A phenylalanine in a loop, flanked by an asparagine and a glutamate, marks this site on a NusB/RsmB/TIM44 domain-containing protein from Pseudomonadota. The binder is a nanobody, with residues numbered sequentially along each chain. All structures here are modelled, so every effect on binding is a prediction rather than a measurement.

Target: MTNVKNNSRLIIVQLLYSYYLNQEKLLFDFKNPYKRFIKKICNGVIENNLVLEEKLINFLDKKFDLKNFEIIFSIILKSAIYEIFIYKKTPFKVVIDEYLKITKMFLNDKQKNIINAVLDKIAKSA

Starting nanobody: QLQLQESGPGLVKPSETLSLTCTVSGGPIISSVFHSGWIRQPPGKGLEWIGHIFFGRSTNYNPSLENRVTISVDTSKNQFSLKLSSVTAADTAVYYCARRLQILGGTLKLGVRGQGTLVTVSS

The two are predicted to dock like this:
């Protein structure tokens, strides 16, 4: 996937961020050619939160410093885990690459270290 | 709907340990989104952050209190707790349990707060 102009996973991350900040039901009343995919992933992450939290904790090494673990890290990682282990319609290498691109867009070098390490562990388990 | 309820003694003697429990309903205690912790408001003063625990294992305490504070989680009861040792009259306050979000830039945004419980330190 070389074209990121309609970055559906960026929209997923933004919607889930708003969901947690506002604690309100998500609305999908926008026009986007990937709206069904966006809705499926967003709802899937929310509906499967308990399973995703359990999987995420297993990918987090006990040595990781969680002091600066921000909500957007949780969202990126749970969305990747959902797509790879539950949704299973996109090859895991594509999923990992797409969420690495999102990590680079938002995060400085310190923040990226934890996320990149966890995404690597997720890839090795796929 | 996520709800928090404080419980514990309202009166504690000087030099003893203040012990409070927060029961979480409507969501799991272990979360990669929420930090679970405590704030307090002494009479006539502003809110003071005490500390929080994240993902059941990562604690961050107010440096002014860190030598006296322990925050822990009991997953079987869906509860987290505060222990503040060696209390004095200065520790008299309304204590709130709270769950917070760590947003971009490291800011902790208040997500949910309990109703609060008054703890008085007095002989």
């Amino acid at each position: 996937m070389t074209n990121v102009k309609n970055n559906s996973r960026l929209i997923i991350v933004q919607l889930l961020y708003s969901y947690y900040l506002n604690q309100e039901k998500l609305l999908f009343d926008f026009k986007n050619p990937y709206k069904r995919f966006i809705k499926k992933i967003c709802n899937g992450v929310i509906e499967n939160n308990l399973v995703l939290e359990e999987k995420l904790i297993n990918f987090l090494d006990k040595k990781f410093d969680l002091k600066n673990f921000e909500i957007i890290f949780s969202i990126i990682l749970k969305s990747a885990i959902y797509e790879i282990f539950i949704y299973k319609k996109t090859p895991f290498k594509v999923v990992i690459d797409e969420y690495l691109k999102i990590t680079k867009m938002f995060l400085n070098d310190k923040q990226k270290n934890i996320i990149n390490a966890v995404l690597d562990k997720i890839a090795k388990s796929a | 709907q996520l709800q928090l309820q404080e419980s514990g003694p309202g009166l504690v003697k000087p030099s003893e340990t203040l012990s409070l429990t927060c029961t979480v309903s409507g969501g799991p205690i272990i979360s990669s989104v929420f930090h679970s912790g405590w704030i307090r408001q002494p009479p006539g003063k502003g809110l003071e952050w005490i500390g929080h625990i994240f993902f059941g294992r990562s604690t961050n305490y107010n440096p002014s209190l860190e030598n006296r504070v322990t925050i822990s989680v009991d997953t079987s009861k869906n509860q987290f707790s505060l222990k503040l040792s060696s209390v004095t009259a200065a520790d008299t306050a309304v204590y709130y349990c709270a769950r917070r979000l760590q947003i971009l830039g490291g800011t902790l945004k208040l997500g949910v707060r309990g109703q609060g419980t008054l703890v008085t330190v007095s002989s």

That phenylalanine is the target's Phe69. The nanobody's CDR2 and CDR3 meet its loop, while CDR1 lies against neighbouring helices. Each variant is compared with the baseline, the best design so far.

Q: What do Q102L/G111E do in CDR3?

A: They are predicted to be severely damaging. Binder Gln102 originally lies against target Asn68 and Glu70 and hydrogen-bonds to the backbones of Lys67 and Ile71, while binder Gly111 grazes target Gln23. Glutamate may fit badly where there was no side chain, but the variant has no reliable placement to show which mutation matters.

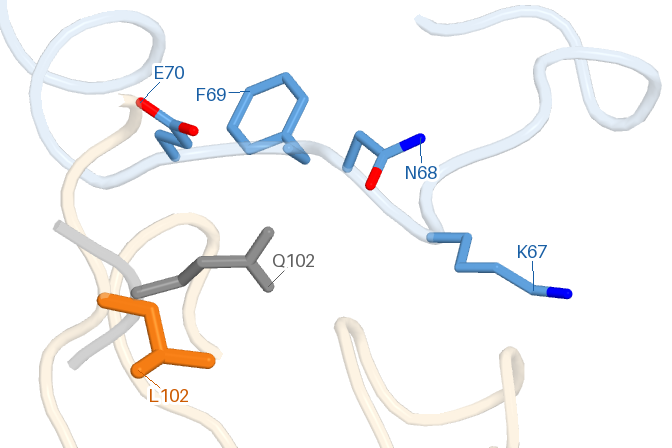
Q102L overlaid on the baseline pose, with the old side chain gray, the new one orange and target Lys67 to Glu70 blue. In every panel, a dashed line is a polar contact in that particular model; a bond that most other predictions lack is treated as absent in the text.

Q: What if CDR1 supplies the second mutation, in S36W/Q102L?

A: This is a far poorer predicted binder. Binder Ser36 has no consistent target contact, so a bulky tryptophan might disturb the nanobody's own packing. That effect cannot be separated from the change at 102.

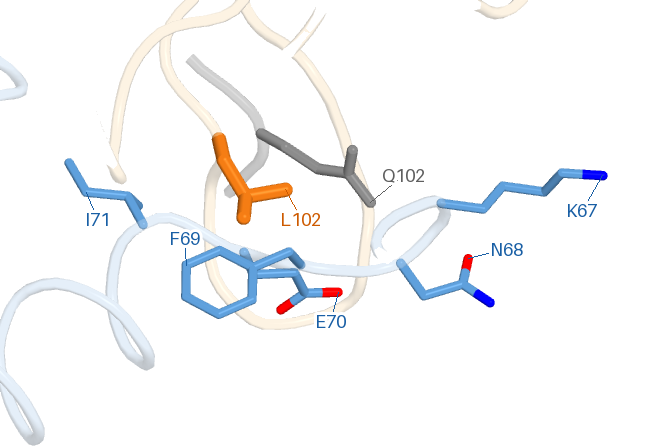
Q102L superimposed on the baseline beside target Lys67 to Ile71.

Q: How does H35Y/T107S, in CDR1 and CDR3, fare?

A: It is expected to be a much weaker binder. Binder His35 only brushes target Phe69, and binder Thr107 makes no lasting contact. Tyrosine may need more room than histidine, but these contacts do little to explain the loss.

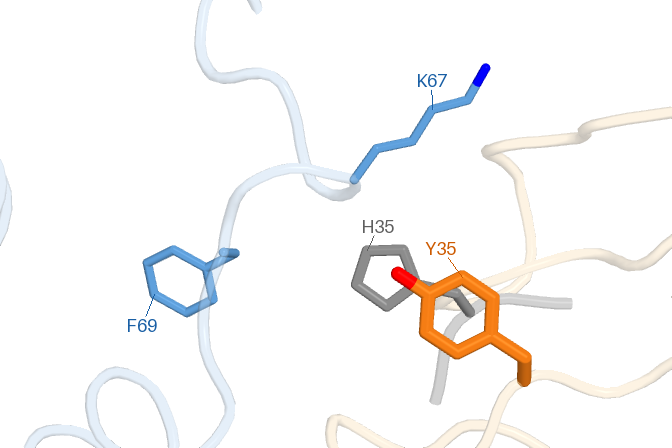
H35Y near target Lys67 and Phe69.

Q: What follows from F54Y/L101H, in CDR2 and CDR3?

A: The pair is predicted to be strongly deleterious. In the baseline, binder Phe54 rests on target Leu66 and Phe69, and binder Leu101 on target Leu21. Both mutations bring polar groups to hydrophobic contacts, where they may shed water without finding a hydrogen-bond partner.

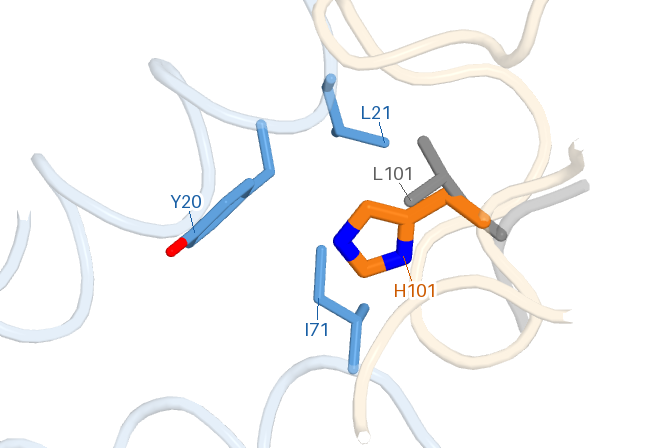
L101H laid over the baseline pose, with target Tyr20, Leu21 and Ile71.

Q: Suppose both CDR2 phenylalanines change, as F54M/F55N?

A: A far poorer predicted binder results. Binder Phe55 normally nestles among target Leu56, Ile57, Leu60 and Leu66. Small, polar asparagine seems ill suited to that oily patch, and flexible methionine may not replace the neighbouring flat ring.

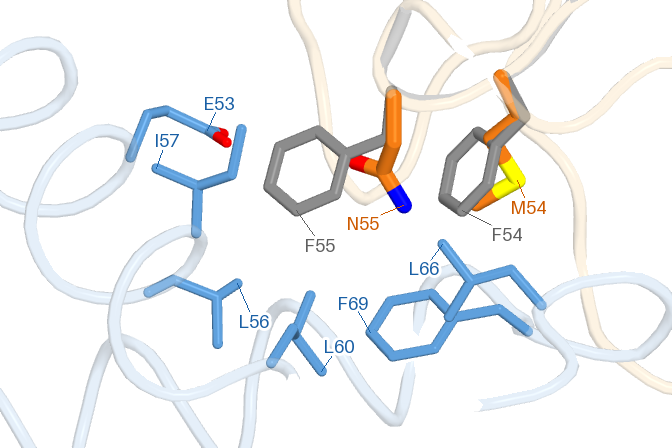
F54M/F55N overlaid on the baseline near target Leu56, Ile57, Leu60, Leu66 and Phe69.

Q: And F54V/L104Q, spanning CDR2 and CDR3?

A: These mutations are predicted to be very damaging. Valine is hydrophobic but may be too short to bridge target Leu66 and Phe69. Binder Leu104, which leans on target Ile72, changes too, so the cause stays uncertain.

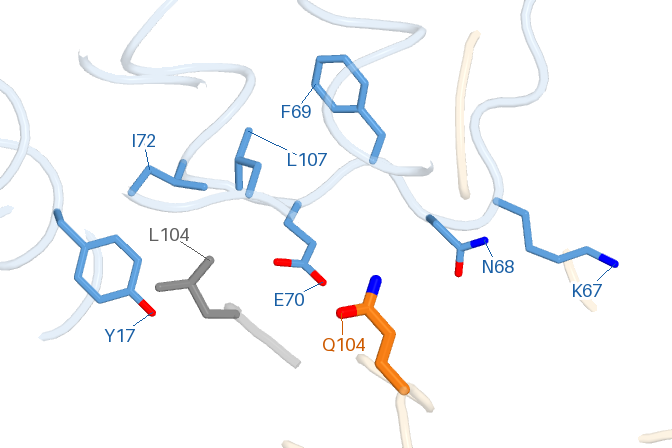
L104Q in the baseline pose, near target Tyr17, Glu70 and Ile72.

Q: What does Q102K/L104P do within CDR3?

A: The variant is expected to be a far weaker binder. Proline restricts the backbone and could distort the nearby main-chain hydrogen bond between binder residue 102 and target Ile71. Lysine also adds charge there, and no dependable structure distinguishes these explanations.

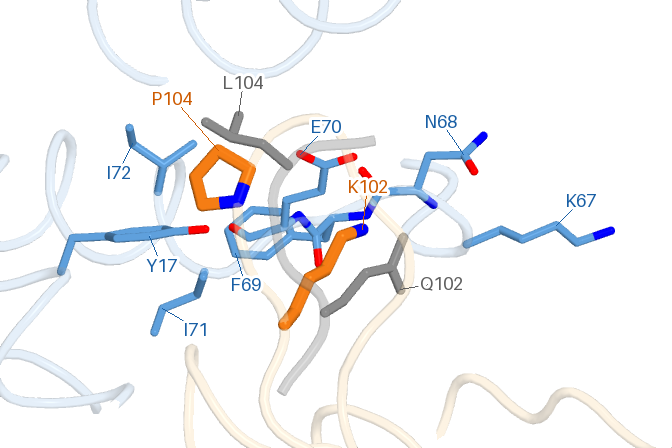
Q102K/L104P superimposed on the baseline, with target Tyr17 and Lys67 to Ile72.

Q: Where does S31D/F55A, in CDR1 and CDR2, lead?

A: It gives a much poorer predicted binder. Alanine removes the ring that covers the target's leucine-rich patch. Binder Ser31 also sits just within reach of target Glu53, which an aspartate could repel.

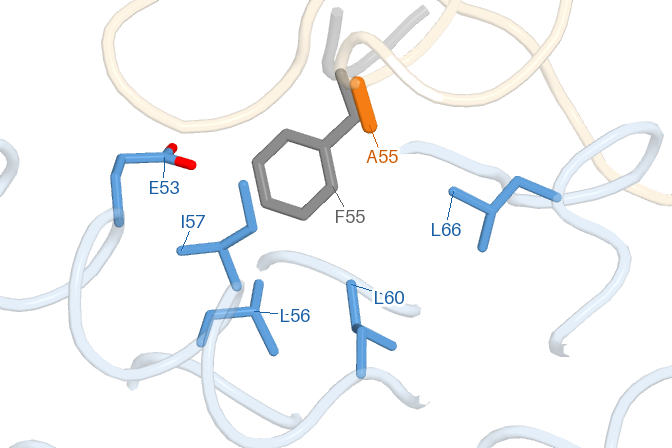
F55A overlaid on the baseline beside target Glu53, Leu56, Ile57, Leu60 and Leu66.

Q: What about S32A/F55I in the same loops?

A: This combination is predicted to be highly deleterious. Binder Ser32 hydrogen-bonds to target Glu53 and Ser74 through a hydroxyl that alanine lacks. Isoleucine keeps position 55 hydrophobic, but its branched shape may fit the patch less well than a ring.

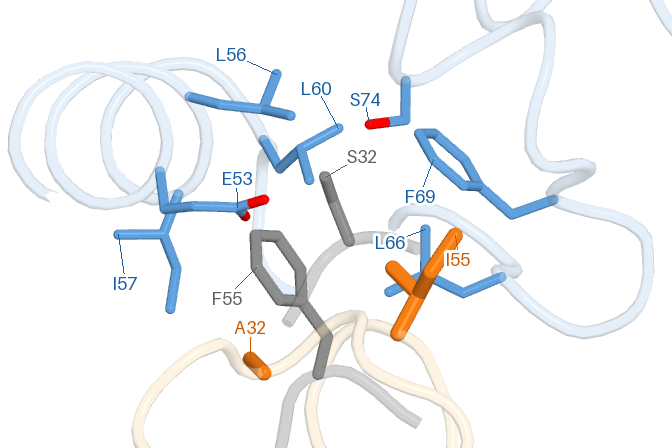
S32A/F55I in the baseline pose, with target Glu53, Leu56, Leu60 and Ser74.

Q: How does CDR2 respond to F54S/S58M?

A: The result is expected to be a much weaker binder. Serine probably cannot cover target Leu66 and Phe69 as phenylalanine does. Binder Ser58 only skims target Leu66 and Lys67, and a longer side chain there does not rescue the variant.

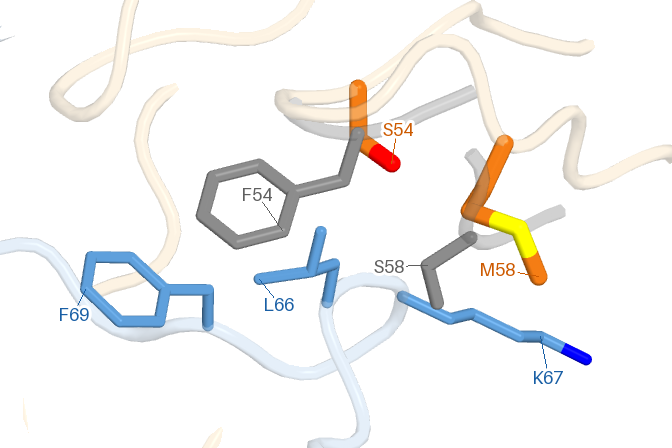
F54S/S58M beside target Leu66, Lys67 and Phe69.

Q: What happens with Q102L/L104K in CDR3?

A: The pair is predicted to be advantageous, and it becomes the baseline. Binder Leu102 gives up the hydrogen bond to target Lys67 but now meets Phe69 as well as Asn68 and Glu70, keeping the backbone bond to Ile71. Binder Lys104 leaves target Ile72 and lightly touches Tyr17, Glu70 and Phe106, while binder Lys109 loses its bond to target Leu21.

Added hydrophobic contact and a positive charge near Glu70 plausibly outweigh those losses. Since Q102L also appears in two poor variants, its partner seems to matter.

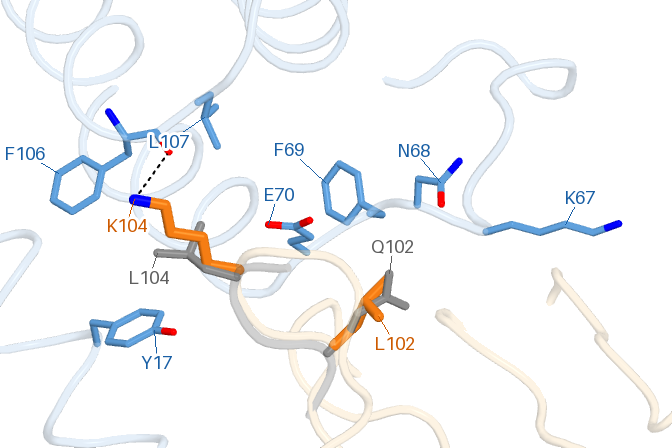
Q102L/L104K with target Tyr17, Lys67 to Glu70 and Phe106.

Q: From this baseline, what do S32G/L102R do in CDR1 and CDR3?

A: They are predicted to be severely damaging. Glycine removes the hydroxyl that bonds to target Glu53 and Ser74. Arginine puts a long, charged side chain where leucine meets target Phe69, and either change could be responsible.

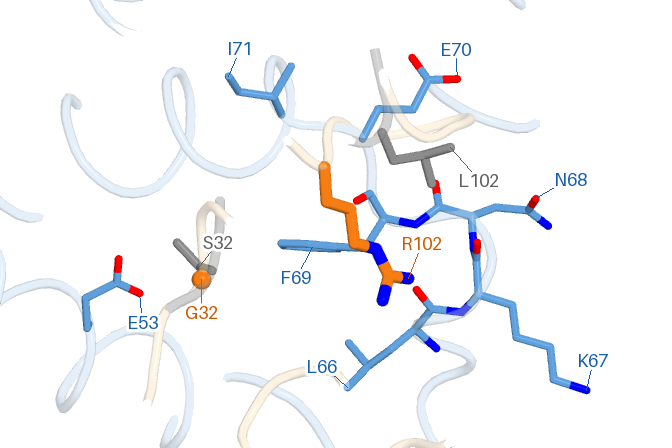
S32G/L102R overlaid on the baseline near target Glu53 and Leu66 to Ile71.

Q: How about G105N/K109I, further along CDR3?

A: This is a far poorer predicted binder. The backbone of binder Gly105 hydrogen-bonds to target Glu70, an approach that a side chain might obstruct. Binder Lys109 now hardly reaches target Leu21, though its replacement may contribute.

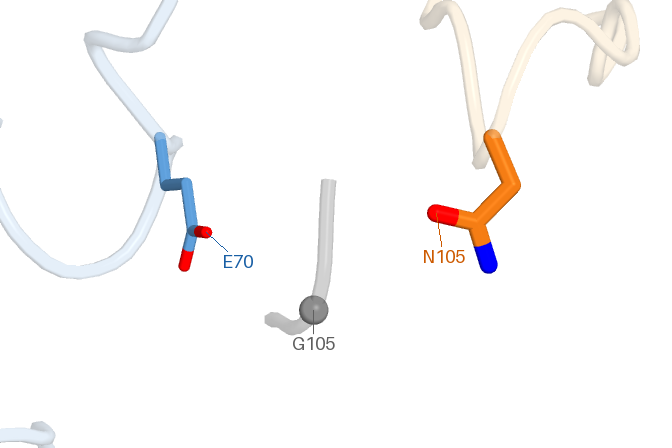
G105N laid over the baseline pose beside target Glu70.

Q: What is the effect of L101I/L108F, also in CDR3?

A: It is predicted to be beneficial, and both mutations carry forward. Binder Ile101 meets target Leu21 and Ile71 just as leucine does, and position 108 still has no stable target contact. Elsewhere, binder Pro28 settles against target Leu50, and binder Lys109 regains its bond to the Leu21 backbone. The local contacts do not explain the gain, which may reflect a small shift in how the nanobody sits.

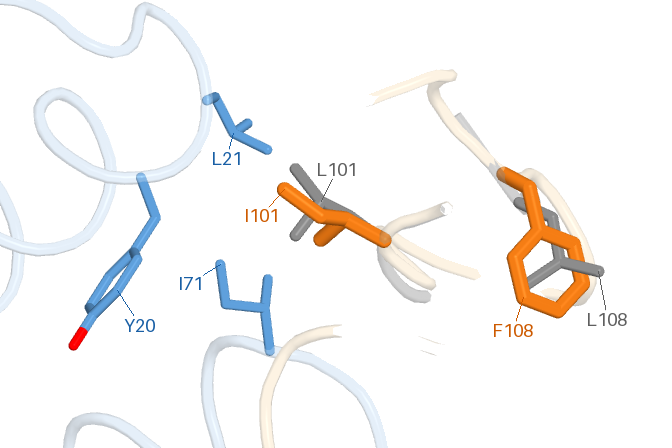
L101I/L108F with target Tyr20, Leu21 and Ile71.

Q: What does P28N/S32F do in CDR1?

A: The variant is expected to be a much weaker binder. Asparagine replaces the proline resting on target Leu50. Phenylalanine cannot reproduce serine's side-chain bonds to target Glu53 and Ser74, and it may crowd that polar spot.

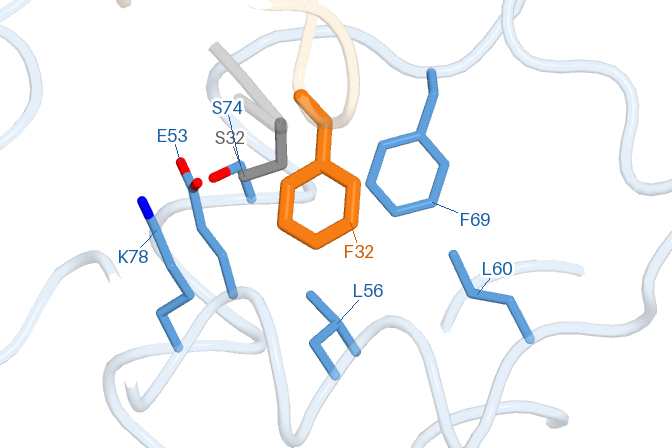
S32F near target Glu53, Ser74 and Lys78.

The best design overall carries L101I/Q102L/L104K/L108F. It is a far better predicted binder than the start, with moderate confidence in its modelled interface.

Final nanobody: QLQLQESGPGLVKPSETLSLTCTVSGGPIISSVFHSGWIRQPPGKGLEWIGHIFFGRSTNYNPSLENRVTISVDTSKNQFSLKLSSVTAADTAVYYCARRILIKGGTFKLGVRGQGTLVTVSS

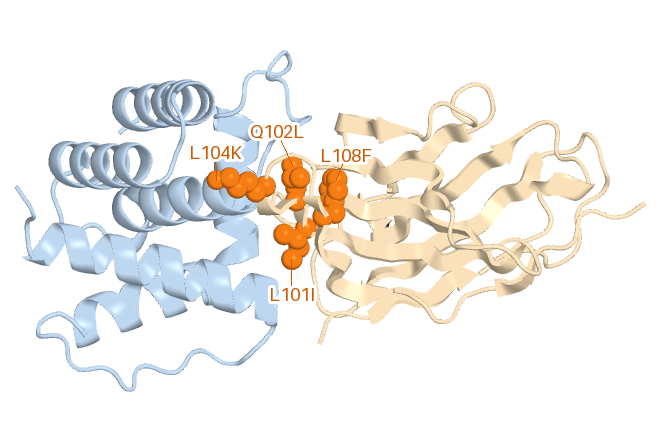
The final complex, with the target pale blue, the binder pale orange and the mutated side chains as orange spheres.

For this target, the predictions favor phenylalanines at binder positions 54 and 55, covering target Phe69 and the leucine-rich patch, and a small hydroxyl side chain at 32 for target Glu53 and Ser74. Binder Pro28 and Val33 add hydrophobic contact, the first with target Leu50 and the second with Tyr20 and Ile71.

In CDR3, they favor aliphatic side chains at 101 and 102, facing target Leu21 and the Phe69 loop, alongside binder Lys104 and Gly105 near target Glu70. Backbone hydrogen bonds to Glu70 and Ile71 appear to anchor this stretch.

They disfavor variants that shrink the CDR2 rings or make them polar, remove the Ser32 hydroxyl, put positive charge at 102 or proline at 104, or replace the glycines at 105 and 111. Because every mutation comes with a partner, each of these preferences remains an inference.